The surface covered by the binder was a largely nonpolar patch of helices, strands and loops on restriction endonuclease subunit S from Corynebacterium. The binder, a 67-residue miniprotein, met it with two strands and two helices. All structures and binding outcomes described here were computed, not measured.

Target sequence: MPVVDSSIWQEFVIGDLFEVKTSRTYAVRELEEITVGDEETINYVVRTKFNNGIKYRVHNTNELVVCPAGTISFGAENSVFFYQDEDYVVGRDVAYVDTQHLSRKVCLFLTAVLNTLTNRYSYD

Starting binder sequence: GRYYLEIDLENKKLILYAENPEVAKLFKELFEALEKLDEEGKLTLEKGQEVIAEYFKKIEEAEKASQ

Each mutant was made from the template, the best design up to that point, and compared with it.

## Mutant 1: position 13

The mutation K to Q at position 13 replaced a second-strand lysine that rested against target V13. It was predicted to improve binding, and this mutant became the template. The glutamine only grazed target V13, G15 and V20, but binder K12, Y17 and F27 gained contacts with target T22, E11 and F12, respectively. The benefit may therefore have been indirect.

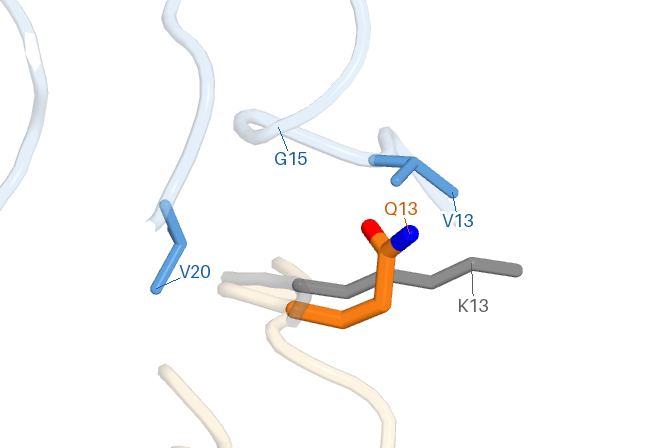
K to Q at position 13, with the old side chain gray, the new one orange, and target V13, G15 and V20 blue. These views use one predicted model apiece and draw its polar contacts as dashes; the discussion ignores those that don't recur across predictions.

## Mutant 2: position 24

In the first helix, A to K at position 24 lengthened a residue that lightly brushed target Q10 and F12. The mutant ranked far lower. It could not be placed reliably on the target, so no contacts were available to explain the loss.

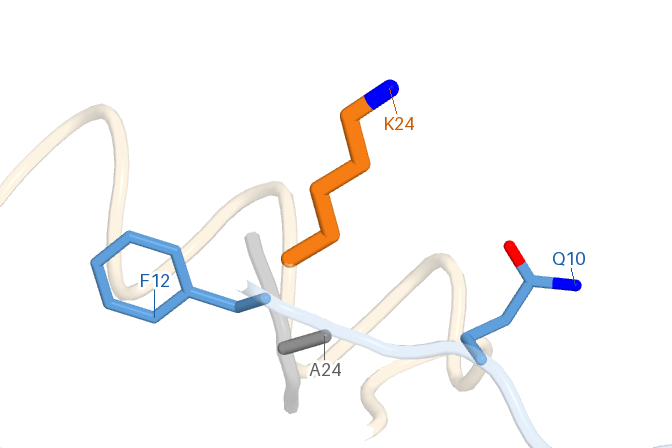
A to K at position 24, overlaid on the template's pose beside target Q10 and F12.

## Mutant 3: positions 7 and 56

I to L at position 7 altered a first-strand contact with target F74, and F to I at position 56 a second-helix contact with target T116. The calculation strongly disfavored the pair and gave no dependable binding mode. Both sites stayed nonpolar, suggesting that shape mattered at one or both.

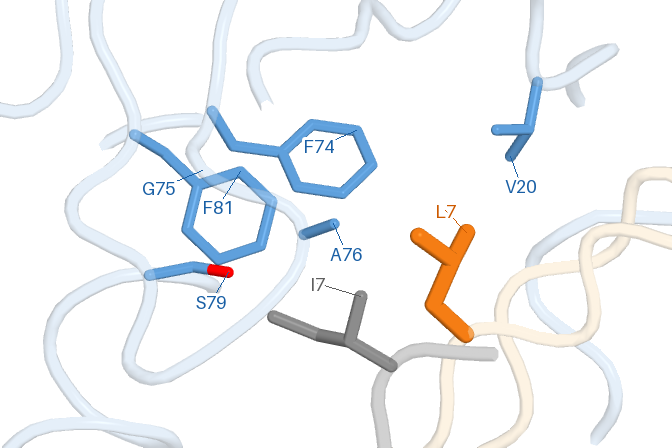
I to L at position 7, near target V20, F74, S79 and F81.

## Mutant 4: positions 3 and 35

Y to F at position 3 accompanied E to Q at position 35. The first-strand tyrosine had touched target L117 and R120, hydrogen bonding to the latter, while the first-helix glutamate met target L102. The ranking was essentially unchanged, and the template was kept. Phenylalanine retained both neighbors without the hydrogen bond, and glutamine reached target F18 as well as L102. Either that bond contributed little or the two changes offset each other.

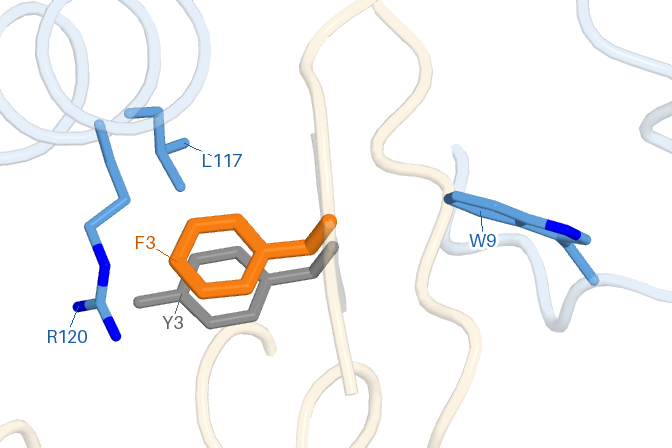
Y to F at position 3, with target W9, L117 and R120.

## Mutant 5: position 15

I to D at position 15 put a charge on the second strand, where isoleucine had lain against target E11 and V13. The modelled interaction became much weaker. The binder sat differently, and the aspartate found no lasting partner. Repulsion from target E11 and aspartate's low preference for strands were both plausible causes.

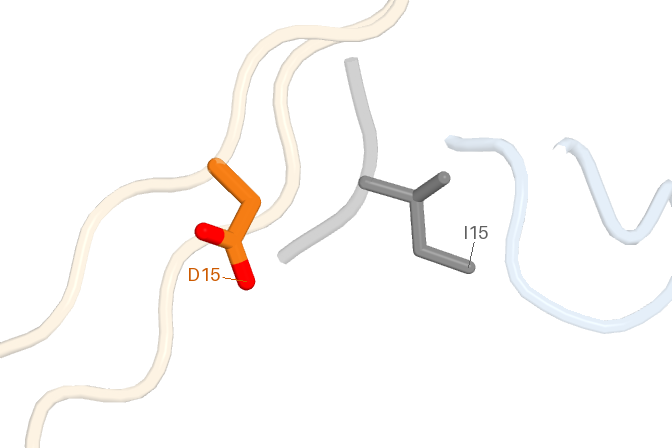
I to D at position 15, with the template overlaid on the new pose and no target residue near enough to draw.

## Mutant 6: positions 13 and 52

Q to E at position 13 changed a residue skimming target V13, G15 and V20, while I to G at position 52 removed a second-helix side chain seated on target F109 and V113. This mutant underperformed badly in silico. In its altered pose, glutamate held no steady contact and glycine merely brushed target A112. Lost nonpolar bulk, a more flexible helix or the added charge could each have contributed.

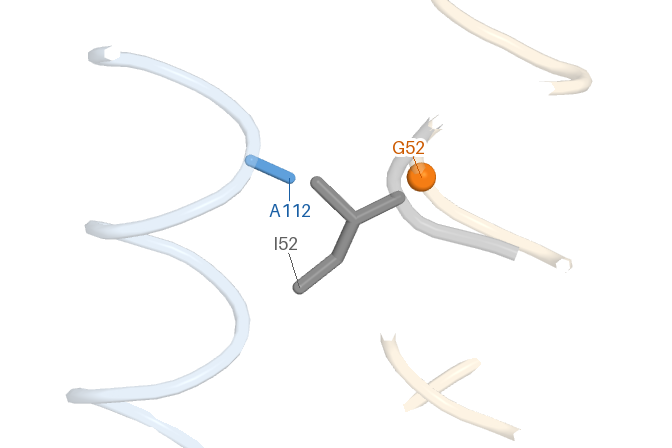
I to G at position 52 near target A112, with the template overlaid on the new pose.

## Mutant 7: positions 18 and 43

A to M at position 18 was combined with L to F at position 43. The second-strand alanine had shared a backbone hydrogen bond with target Q10; the loop leucine had bonded through its backbone to target K105 and touched K105, V106 and F109. Together the mutations were predicted to impair binding greatly. Methionine made no stable contact, and phenylalanine kept the neighbors but not the bond. Losing these backbone links may have outweighed a new hydrogen bond from binder E35 to target H101.

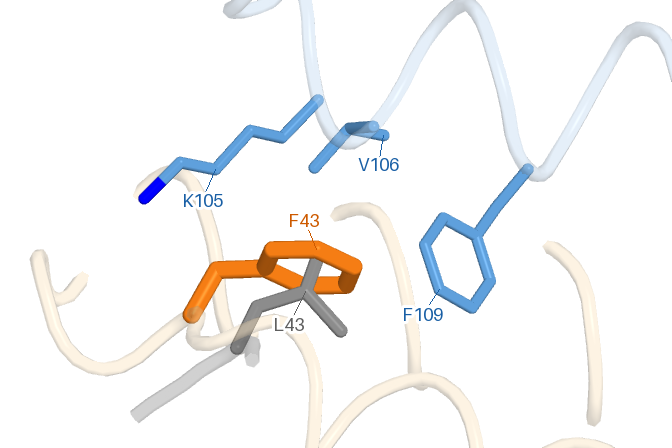
L to F at position 43, with target K105, V106 and F109.

## Mutant 8: positions 31 and 56

F to R at position 31 replaced a first-helix ring nestled among target F12, I14, F18, L110 and V113, and F to L at position 56 replaced the ring beside target T116. The result ranked far below the template. The binder shifted, leaving arginine against target F109 and leucine scarcely reaching target A112 and T116. The cost of burying a charge in a nonpolar pocket was a likely factor.

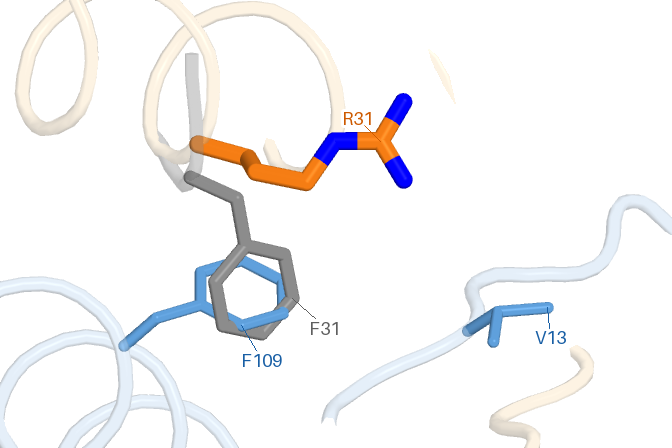
F to R at position 31 near target V13 and F109, with the template overlaid on the new pose.

## Mutant 9: positions 14 and 31

L to M at position 14 changed a second-strand residue touching target I14, V20, F74 and F81, while F to M at position 31 changed the pocket ring. The combination was heavily disfavored by the calculation. In a shifted pose, binder M14 kept its backbone pairing but faced target F18 and L110, and binder M31 moved to target F109. Flexible nonpolar chains apparently could not reproduce the original fit.

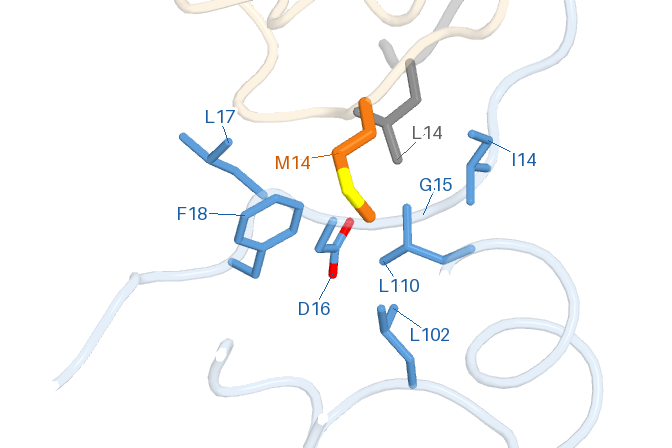
L to M at position 14 near target I14, G15, F18 and L110, with the template overlaid on the new pose.

## Mutant 10: positions 30 and 38

The first helix received L to K at position 30 and D to G at position 38. Leucine had contacted target V113; aspartate had hydrogen bonded to target S103 and touched V106. Predicted binding was severely impaired, and no reliable pose emerged. A charge beside nonpolar surface, the missing hydrogen bond or a loosened helix might have been responsible.

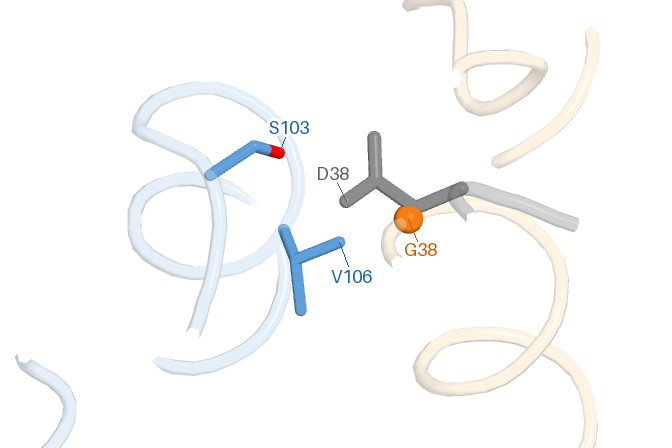
D to G at position 38, overlaid on the template's pose beside target S103 and V106.

## Mutant 11: position 9

L to K at position 9 affected the loop between the binder's strands, where leucine met target F74, A76 and D93. The modelled interaction weakened sharply. Lysine formed no persistent contact, and binder L14 lost target F74 and F81. The leucine probably held this end of the hairpin against the nonpolar surface.

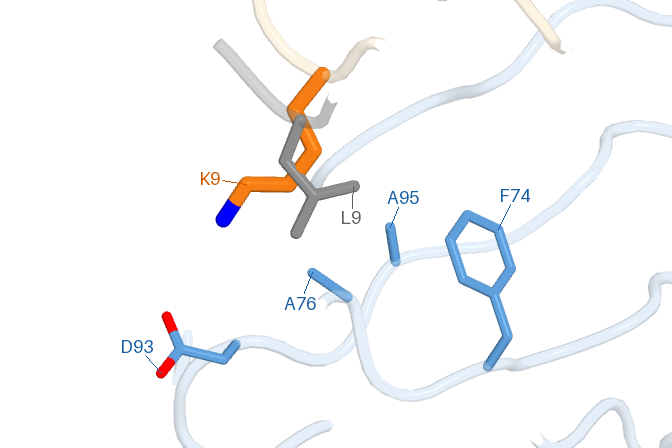
L to K at position 9, with target F74, A76, D93 and A95.

## Mutant 12: position 16

L to V at position 16 shortened a second-strand residue that paired with the backbone of target F12 and contacted target F12 and L117. The mutant ranked much lower, and its placement was uncertain. Valine generally suits strands, so its shorter reach or different branching was the likelier problem.

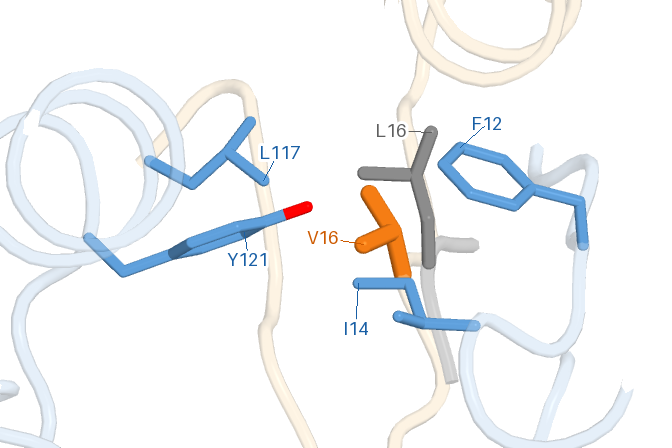
L to V at position 16, with target F12, I14, L117 and Y121.

## Mutant 13: positions 24 and 34

A to K at position 24 returned, now with L to F at position 34 in the same helix. Alanine had grazed target Q10 and F12, and leucine had touched target F109. The pair outperformed the template in silico and was carried forward. Lysine lay along target Q10 and E11, hydrogen bonding to the E11 backbone, while phenylalanine spanned target F109, L110 and V113. Since the lysine alone had fared poorly, the larger ring may have secured a pose in which it could contribute. The ring was never tested alone.

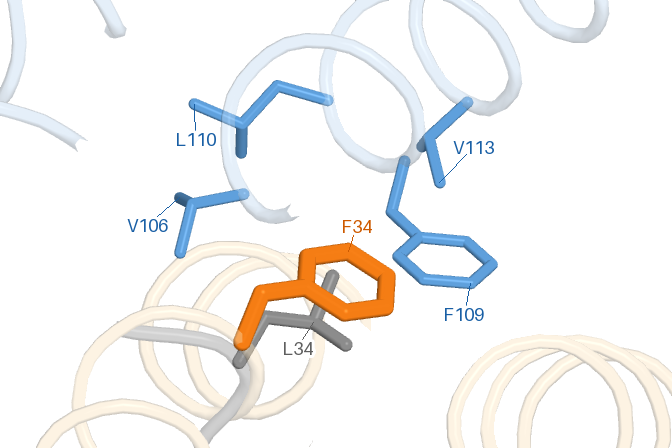
L to F at position 34, with target V106, F109, L110 and V113.

## Mutant 14: positions 2 and 48

R to K at position 2, near the amino terminus, and G to V at position 48, in the second helix, changed residues in marginal contact with target W9 and F109, respectively. The calculation strongly disfavored this mutant and left its pose unresolved. Valine may have crowded a space suited to glycine.

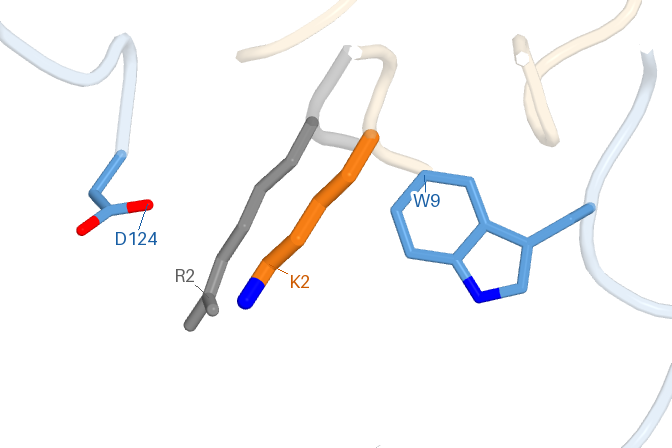
R to K at position 2, overlaid on the template's pose beside target W9 and D124.

## Mutant 15: positions 19 and 48

E to K at position 19 reversed a loop charge lying against target W9, and G to V at position 48 again added bulk near target F109. The mutant underperformed by a wide margin, with no trustworthy placement. Suspicion fell on the recurring valine, although no mutant isolated it.

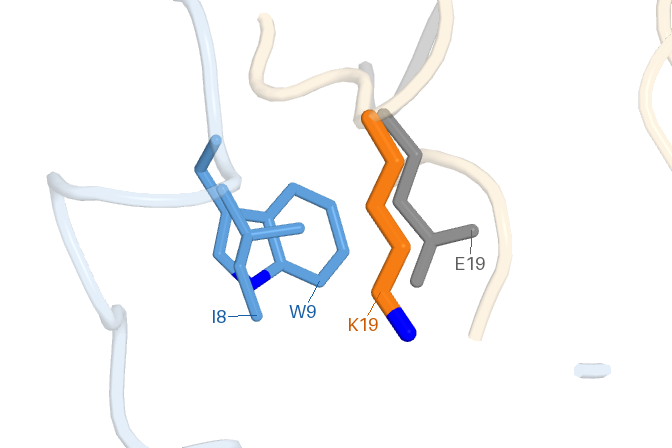
E to K at position 19, with target I8 and W9.

## Mutant 16: positions 4 and 5

On the first strand, Y to N at position 4 removed a ring touching target W9, and L to M at position 5 altered a contact with target F81 and L117. The design ranked far lower and lacked a well-defined pose. Loss of aromatic contact or a less stable strand could have explained this.

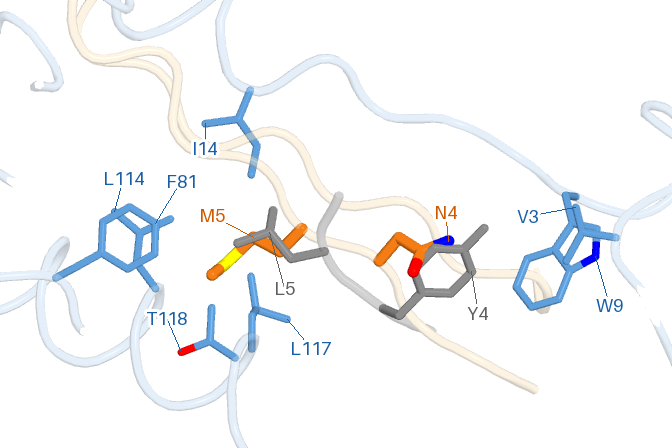
L to M at position 5 and Y to N at position 4, overlaid on the template's pose near target W9, F81 and L117.

## Mutant 17: positions 1 and 35

G to S at position 1 changed a terminal residue with no regular partner, and E to R at position 35 reversed the charge beside target L102. The modelled interaction grew stronger, and both mutations entered the template. Serine hydrogen bonded to target R120, arginine kept the L102 contact, and binder F27 regained target F12, a contact lost in mutant 13. The new bond may have helped, but the two contributions could not be separated.

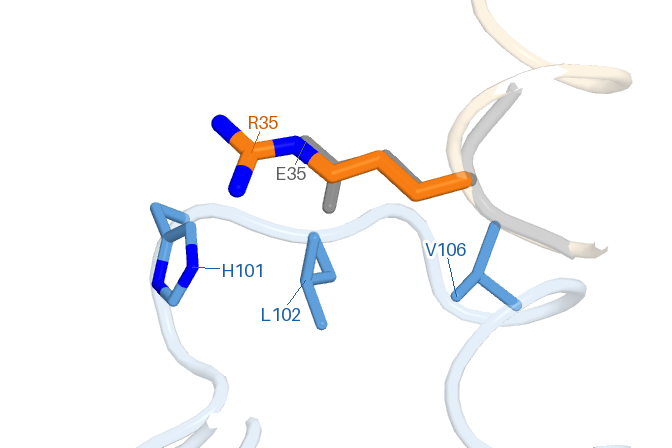
E to R at position 35, with target H101, L102 and V106.

## Mutant 18: positions 31 and 56

F to H at position 31 changed the ring now surrounded by target F12, I14, F18, L110, V113, L114 and L117, and F to M at position 56 changed the contact with target T116. The pair was predicted to impair binding severely. Methionine still reached target T116, but histidine retained only target L110. A smaller, more polar ring probably suited the pocket poorly.

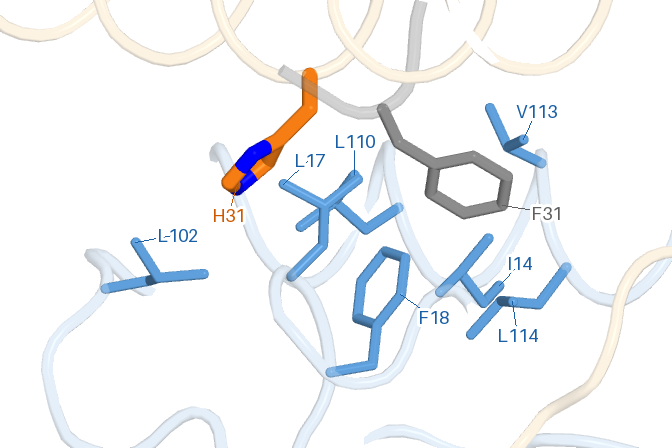
F to H at position 31, with target I14, F18, L110, V113 and L114.

## The resulting design

The best design was mutant 17, which ranked far higher than the start and had a confidently predicted interface. It carried G to S at position 1, K to Q at position 13, A to K at position 24, L to F at position 34 and E to R at position 35.

Final binder sequence: SRYYLEIDLENKQLILYAENPEVKKLFKELFEAFRKLDEEGKLTLEKGQEVIAEYFKKIEEAEKASQ

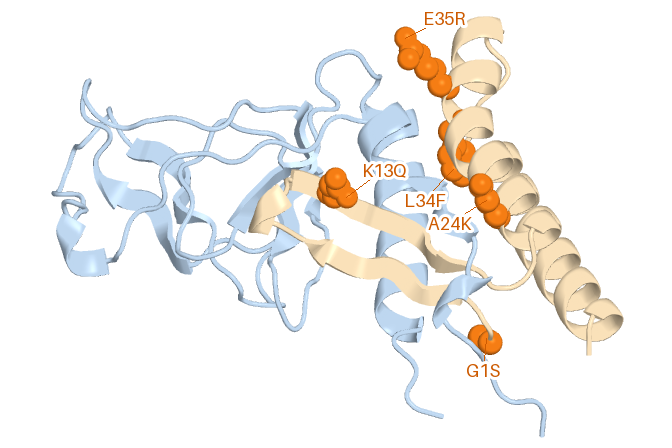
The final complex, with the target pale blue, the binder pale orange and side chains that differ from the start as orange spheres.

## What the target preferred

The predictions favored a binder strand paired with the target's backbone through positions 14, 16 and 18, supported by closely fitting nonpolar side chains. Single mutations gave the clearest case for binder L9, I15 and L16. On the first helix, the favored arrangement placed binder F31 in the pocket around target F12, I14 and L110, and binder F34 across target F109, L110 and V113. Evidence for F31 came only from double mutants, as did that for the binder's nonpolar L5, I7, L14, L43, I52 and F56, aromatic Y4 and hydrogen-bonding D38.

The favored polar changes lay around this core: binder Q13, K24 when accompanied by F34, and S1 together with R35. The calculations argued against designs that put charge at nonpolar contacts, replaced contacting helix residues with glycine, or enlarged binder G48. Even conservative nonpolar swaps were often disfavored, suggesting that this surface called for matching size and shape as well as hydrophobicity.